Designing a nanobody against a DUF2493 domain-containing protein

The target is a DUF2493 domain-containing protein from Bacillaceae, possibly just one domain of it. The binder is a 113-residue nanobody, numbered sequentially rather than by an antibody scheme.

Target sequence: MVRVIIAGSRTFKDYDLLERETIDFLKDYRPSQVEVVSGTAEGADLLGEEFAKKKGCKIKRFFPNWDNLGKTAGYIRNGEMARYADKCIVFWNCISRGSEQMINIATREGLDLKVVKY

Starting nanobody: DVQLQASGGGSVQAGGSLRLSCVASQNLPVRWLRGWYRQVPGSQRERVALIVNDVEIYAGSVEGRFTISRDNAKNSIYLQMNNLKPEDSAVYYCRALRKGDYWGQGTQVTVSS

Co-folded model of the target and the binder:
């Protein structure tokens, strides 16, 4: 079972790009061997869940604890995902600070990381 | 611990070029994030250029003028800076990130009109 974070900017809407790049990133695995890890944010996170549903992958969701952690909830959730997962693919407009944060966290945790510029 | 030594800064006239070098004390395989940041006094350090798994990412203000590169055999990261502008004047810091987050000591770039 390989665990892959699919993340990126909240404005990301290009499902076809996500599908093509994610299939390439996971080319050594069958869908039944894949668990997609989602941060549940709009954009790339939700398109990643759509990818998992269409391909028959498992889905693991990590929800931010906004009630108890406030503004740091997203950062803490991203750290939890990175400690859980093996691979990370990020769709980044090269501006989003949230996507940059995910890239830094995935790098610190030693994940197999792919960045897709859009 | 990884130590980074930055060099290649200096003074140039606008329109000129400089090449910054950063030598790491150990090999930096492809999985390491490496990059260049810059800072002027009184401002936050800003991202200039990154290499993440051979994907090059640039700040909009330098795209088309600056090129980040690496030479794994020399444990080095480079920043080729062309068509320099006075706004590019700053202390430039190289960075290498894996489990640890390592920074060079900085090298001053000064671009005069």
């Amino acid at each position: 079972m390989v665990r892959v974070i699919i993340a990126g900017s909240r404005t990301f809407k290009d499902y076809d790009l996500l599908e093509r790049e994610t299939i390439d990133f996971l080319k050594d695995y069958r869908p039944s061997q894949v668990e997609v890890v989602s941060g549940t944010a709009e954009g790339a996170d939700l398109l990643g869940e759509e990818f998992a549903k269409k391909k028959g992958c498992k889905i693991k969701r990590f929800f931010p604890n906004w009630d108890n952690l406030g503004k740091t909830a997203g950062y803490i959730r991203n750290g939890e995902m990175a400690r859980y997962a093996d691979k990370c693919i990020v769709f980044w407009n090269c501006i989003s600070r949230g996507s940059e944060q995910m890239i830094n966290i995935a790098t610190r945790e030693g994940l197999d990381l792919k960045v897709v510029k859009y | 611990d990884v130590q980074l030594q930055a060099s290649g800064g200096g003074s140039v006239q606008a329109g000129g070029s400089l090449r910054l070098s950063c030598v790491a004390s150990q090999n930096l395989p492809v999985r390491w994030l490496r990059g260049w940041y810059r800072q002027v006094p009184g401002s936050q350090r800003e991202r200039v250029a990154l290499i993440v798994n051979d994907v090059e990412i640039y700040a909009g203000s330098v795209e088309g003028r600056f090129t980040i590169s690496r030479d794994n055999a020399k444990n080095s990261i480079y920043l080729q800076m062309n068509n320099l502008k006075p706004e590019d004047s700053a202390v430039y810091y190289c960075r290498a990130l894996r489990k640890g987050d390592y920074w060079g000591q900085g090298t001053q770039v000064t671009v005069s009109s």

The site spans the target's strand residues W92, L113 to V115 and K117, a helix running through E100 to E109, and loop residues C94, G110 and L111. Broadly, the nanobody's CDR2 meets the strands, CDR3 the helix and CDR1 the loop at G110. Every structure and binding change here is a computational prediction, not an observation.

Each round mutates the best nanobody so far, called the reference. Residues belong to the binder unless marked as the target's.

1. Would you keep N53I+R95Y+L97Q+D101N or drop it? Result: drop it; predicted binding suffers badly. In the reference, CDR2's N53 hydrogen-bonds to the backbone of target L113. In CDR3, L97 rests against target N104, T107 and R108, while D101 forms a salt bridge with that arginine and R95 sits near its like charge. The variant has no reliable docking position. The lost polar bonds and hydrophobic packing may outweigh any relief of repulsion.

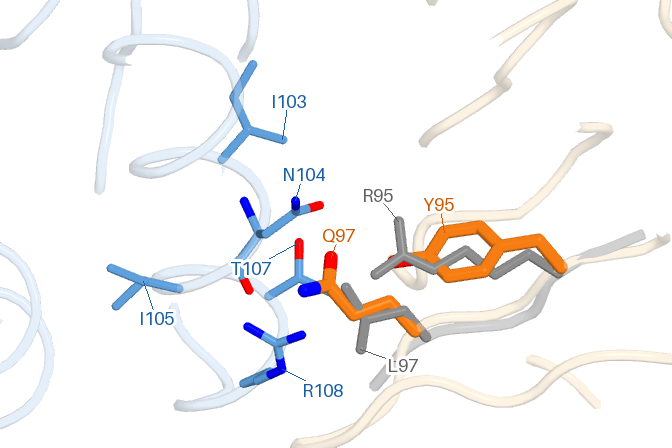
L97Q and R95Y on the reference pose near target N104, T107 and R108, with old side chains gray, new ones orange and target residues blue. Dashes in these pictures mark polar contacts in a single prediction; the text follows the consensus of the predictions, so the two can differ.

2. Is N53G+V55S something I'd regret ordering? Result: probably; predicted binding gets worse. In CDR2, glycine gives up N53's hydrogen bond to target L113, and serine trades V55's packing on target K117 for a hydrogen bond to the backbone of target V115. Target K117 also gains a salt bridge with E63 but loses its bond to E56's backbone. The exchange apparently does not pay.

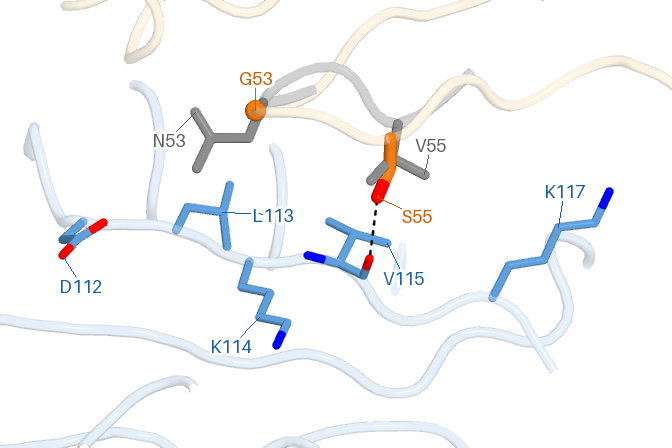
V55S and N53G beside target L113, V115 and K117.

3. How does V52I+I57V stack up against the reference? Result: roughly level in predicted binding, so the reference stays. The larger I52 keeps target I103 and V115 but loses L113, and the smaller V57 still meets target W92, C94 and K117. Both CDR2 side chains remain branched and hydrophobic, which probably explains the tolerance.

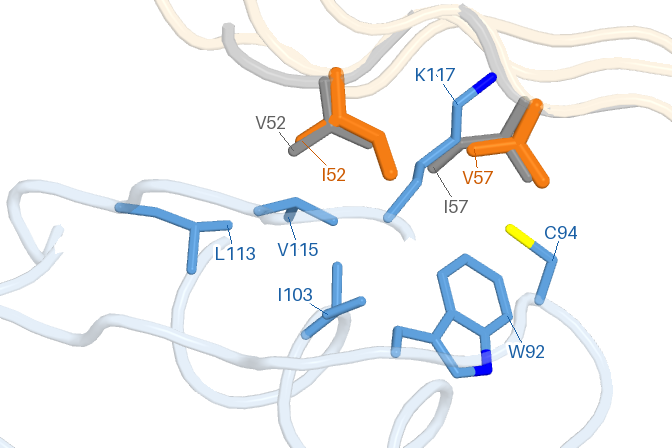
I57V and V52I among target W92, C94, I103 and V115.

4. Would R31K+N53G+V55S+G100N hurt the binder's grip? Result: no, it is predicted to improve it, and this becomes the reference. CDR1's K31 keeps arginine's hydrogen bond to the backbone of target G110 and packs there instead of on target D112. G53 only grazes target L113, S55 bonds to and packs on target V115, and position 100 in CDR3 stays out of steady contact. I57 now reaches target V115, R98 bonds to the backbone of target T107, and D101 loses its salt bridge. Target K117 again swaps E56 for E63. Since N53G+V55S alone loses ground, R31K, G100N or both must make the difference.

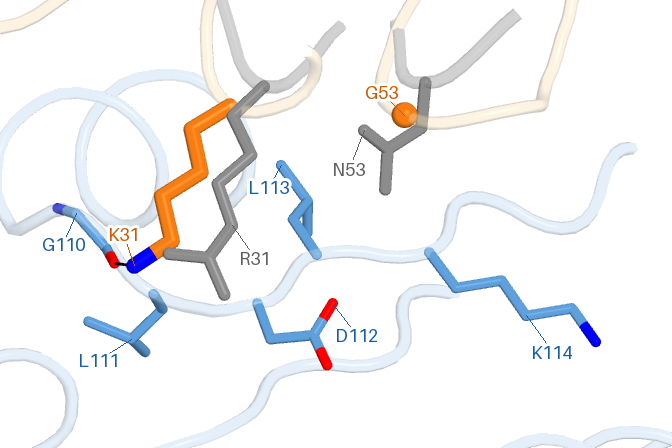
R31K and N53G along target residues G110 to K114.

5. Does L33V+V52T+S55G+R95S help or hurt? Result: it hurts predicted binding severely, leaving no dependable pose. T52 puts a hydroxyl where valine meets hydrophobic target I103, L113 and V115, and G55 lacks the hydroxyl that bonds to target V115. CDR1's L33, which brushes the target helix, shrinks, and R95 loses its charge. Any of these could contribute.

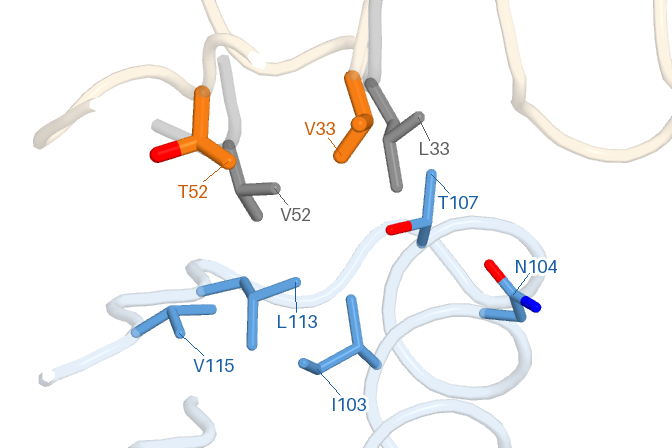
V52T and L33V on the reference pose near target I103, T107, L113 and V115.

6. Is complex formation favoured or disfavoured by I57R? Result: strongly disfavoured in the prediction. I57 lies against target W92 and V115, whereas the arginine variant finds no convincing placement. A long, charged side chain probably suits this hydrophobic patch poorly, especially with positive target K117 nearby.

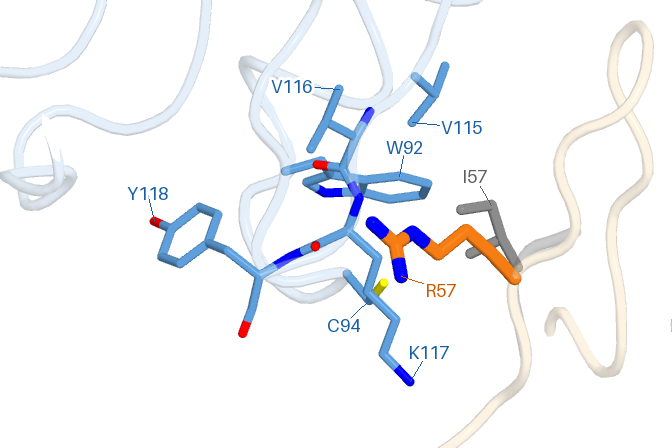
I57R on the reference pose near target W92, V115 and K117.

7. Would you keep V30E+K31N+R34M+V52I? Result: drop it; predicted binding falls sharply, and docking becomes uncertain. K31N shortens and neutralises the side chain that reaches target G110, while V30 and R34 have no steady contacts to lose. V52I is tolerated in round 3, so suspicion falls on the CDR1 mutations, which together make that loop much more negative.

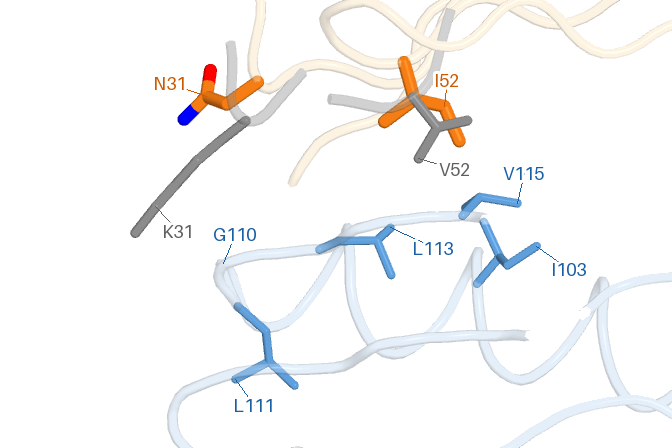
V52I and K31N near target I103, G110, L113 and V115.

8. Would I regret ordering V52W? Result: probably; predicted binding is far worse. Valine fits against target I103, L113 and V115, but with tryptophan no clear pose emerges. Both are hydrophobic, so size is the likely problem: there seems to be room for isoleucine but not for an indole ring.

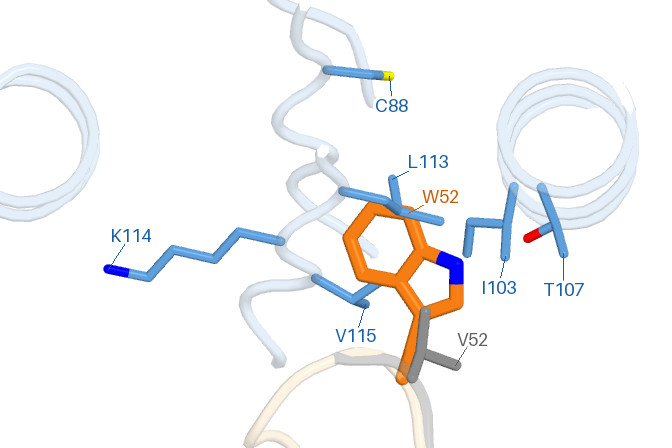
V52W on the reference pose among target I103, L113 and V115.

9. How does I57L compare with the reference? Result: ahead in predicted binding, so it takes over. Leucine keeps target W92 and V115 and adds C94, while CDR2's L50 gains packing on target W92. Moving the side chain's branch outward may improve the fit while preserving its hydrophobic character.

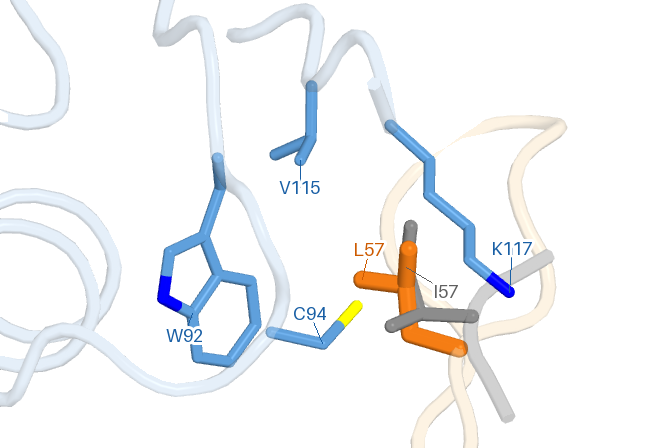
I57L beside target W92, C94 and V115.

10. Would D54G+L57I weaken the grip? Result: no, it is predicted to strengthen it, and this is the new reference. Position 54 has no steady contact before or after, and the restored I57 meets target W92, C94 and K117. Around them, G53 makes a backbone-to-backbone hydrogen bond with target V115, S55 packs on that valine, and E56's backbone bonds to target K117 again. V52 loses target L113, and E63 loses its salt bridge. Only D54G separates this design from the round 4 reference, so it earns the credit, perhaps because glycine lets CDR2 settle along the strand.

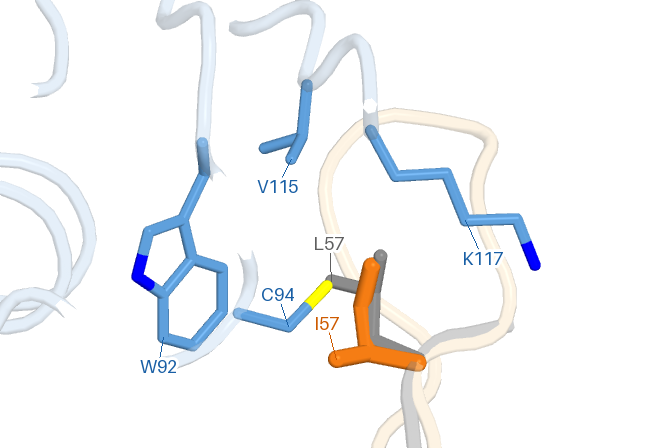
L57I beside target W92, C94, V115 and K117.

11. Does G53D+S55N+R98Y+D101N help or hurt? Result: it hurts predicted binding greatly. D53 packs on target K114 and V115 and bonds to the latter's backbone, replacing glycine's backbone pairing. N55 retains a bond to target V115 but packs on target K117. Y98 trades bonds to the backbone of target T107 and R108 for packing on G110, and N101 drifts from target R108. R95 gains a bond to target N104, but K31 loses its bond to target G110 and V52 leaves target I103. The new contacts seem to come at the expense of established ones.

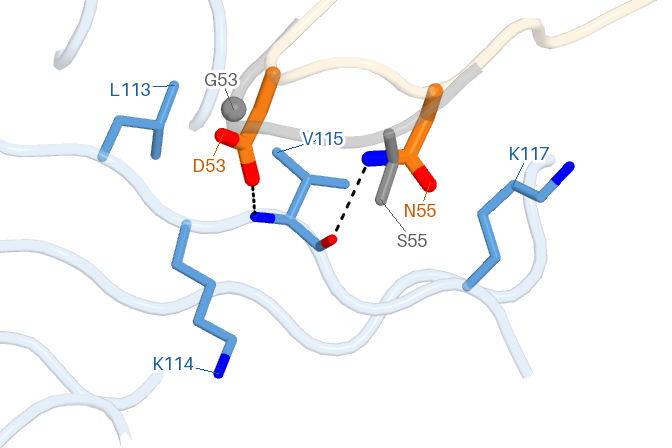
G53D and S55N near target K114, V115 and K117.

12. Is the complex favoured or disfavoured by G53F+I57N+R98Q+K99D? Result: heavily disfavoured by the model, with no trustworthy pose. F53 adds bulk where the backbone pairs with target V115, and N57 brings a polar group to target W92 and C94. CDR3 also loses the positive charges of R98 and K99 near target R108. Crowding and lost hydrophobic packing are plausible causes, though neither is isolated.

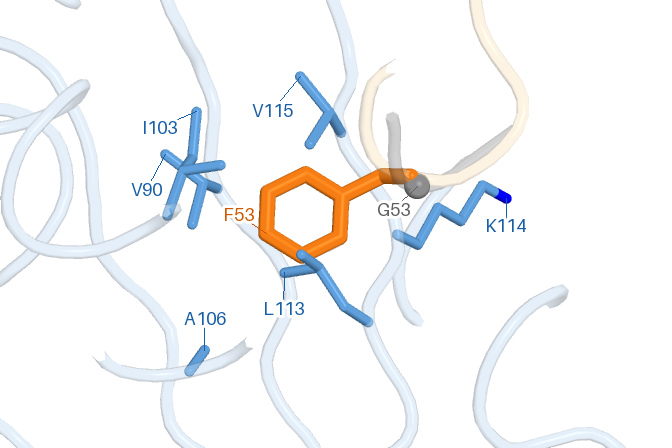
G53F on the reference pose near target I103, L113 and V115.

13. Would you keep G53R+D101E? Result: drop it; predicted binding suffers greatly, and the binder has no settled position. D101 only skims target R108, and glutamate preserves its charge. G53R is the likelier cause, adding bulk and positive charge where CDR2 pairs with target V115, next to target K114.

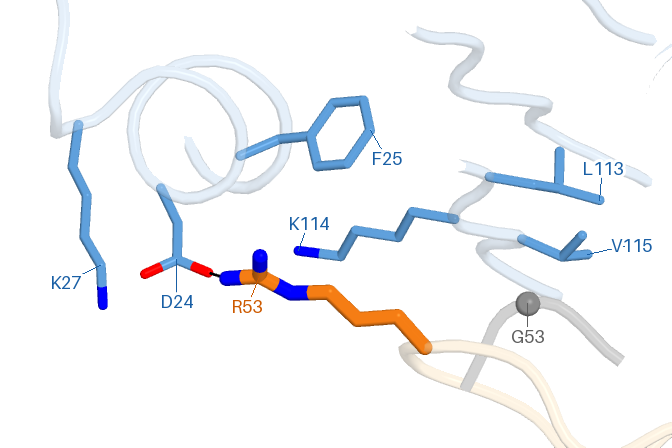
G53R with target L113, K114 and V115.

14. Is L33N+R95S an order I'd regret? Result: probably; predicted binding is much worse, without a credible pose. L33 only brushes target I103, N104 and T107, and removing R95 should ease repulsion from target R108, so the contacts do not explain this. These residues may instead help shape the binder's loops.

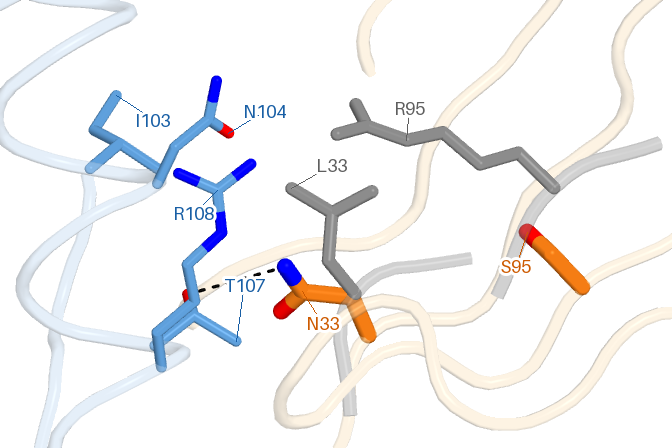
L33N and R95S near target I103, N104, T107 and R108.

15. How does L33F+L50G stack up? Result: far behind in predicted binding, with no reliable docking. Glycine removes the side chain that L50 lays against target W92, while phenylalanine adds bulk beside the target helix. A gap, crowding or both could be responsible.

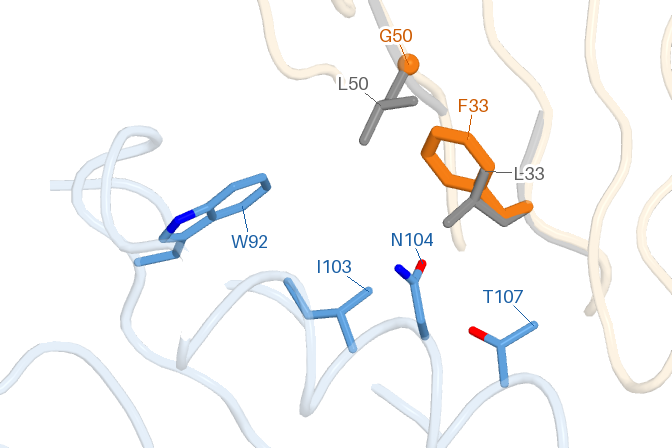
L33F and L50G on the reference pose near target W92, I103 and T107.

16. Would L33F alone hurt the grip? Result: yes, it is predicted to weaken binding drastically. Even with L50 intact, no clear pose survives. L33's light touch on target I103, N104 and T107 therefore does not imply spare room; the ring may crowd the helix or disturb CDR1.

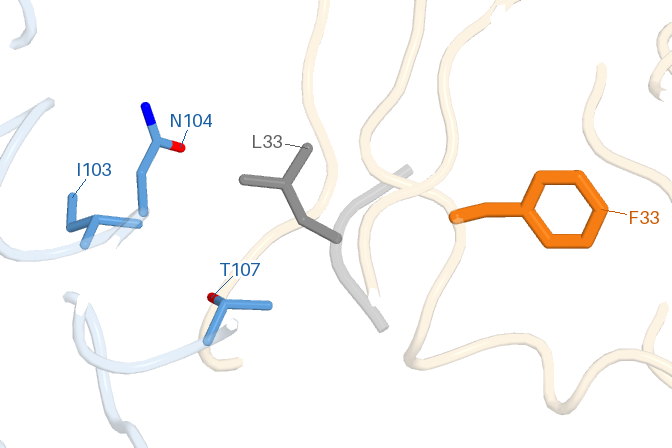
L33F on the reference pose beside target I103, N104 and T107.

17. Does K31S+V52E+R98L+K99Q help or hurt? Result: it hurts predicted binding badly, and the placement is uncertain. E52 brings a charge to hydrophobic target I103 and V115, which is probably costly. S31 may be too short to reach target G110, L98 has no side-chain donor for the target backbone, and Q99 replaces a marginal contact with target R108. The blame cannot be divided.

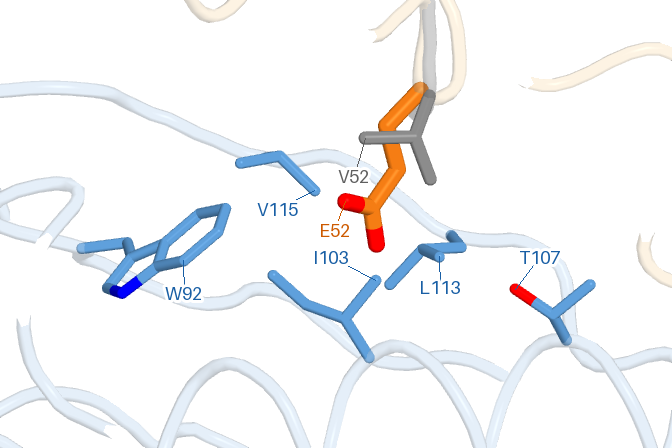
V52E on the reference pose among target I103, L113 and V115.

18. Is complex formation favoured or disfavoured by R98N? Result: neither; predicted binding is about the same, and the reference stays. Arginine hydrogen-bonds to the backbone of target T107 and R108, which asparagine merely grazes. Those bonds seem to add little overall, perhaps because water competes for them.

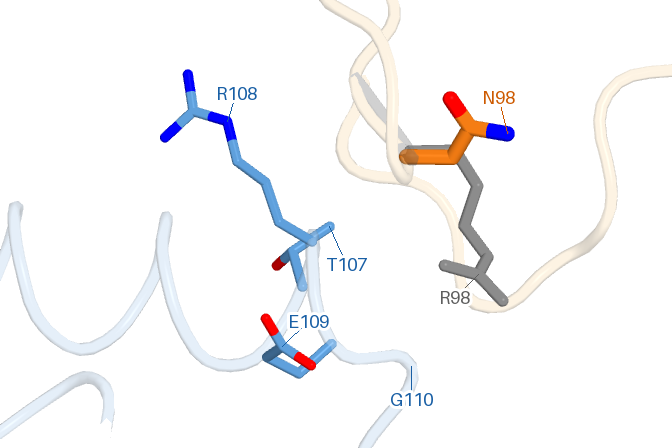
R98N beside target T107 and R108.

The best design is the round 10 reference, carrying R31K+N53G+D54G+V55S+G100N. It has a confidently modelled interface and is predicted to bind far better than the start.

Final nanobody: DVQLQASGGGSVQAGGSLRLSCVASQNLPVKWLRGWYRQVPGSQRERVALIVGGSEIYAGSVEGRFTISRDNAKNSIYLQMNNLKPEDSAVYYCRALRKNDYWGQGTQVTVSS

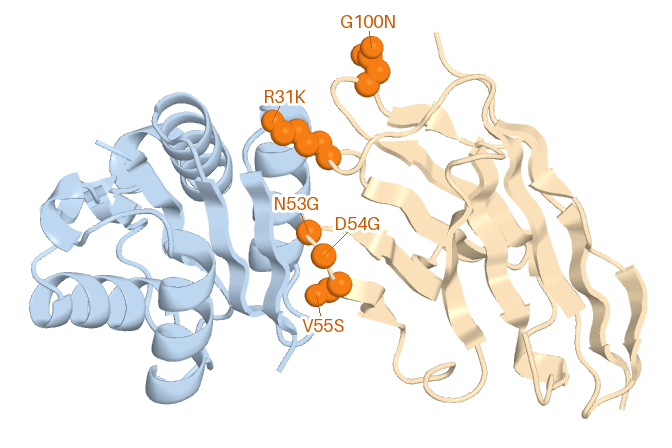
The whole final complex, with the target pale blue, the binder pale orange and side chains that differ from the start as orange spheres.

The predictions favour a CDR2 that combines modest hydrophobic side chains with close backbone pairing. Position 52 suits valine or isoleucine against target I103 and V115, and position 57 suits isoleucine, leucine or valine against target W92 and C94, with L50 alongside. Glycine at 54 helps without a steady contact of its own. G53 and S55 bond to the backbone of target V115, although that pair improves the design only in company with other mutations.

Around this core, the favoured design keeps K31 on target G110 and L97 on the target helix. Framework R47, never mutated, packs on target W92, bonds to the backbone of target C94 and forms a salt bridge with target E100. Position 98 accepts asparagine as well as arginine.

The clearest things to avoid are aromatic bulk at 33 or 52 and arginine at 57. Polar residues at 52 or 57, bulky or charged residues at 53, and replacements for R95 also fare poorly in the predictions, but only in combinations, so their individual effects remain uncertain.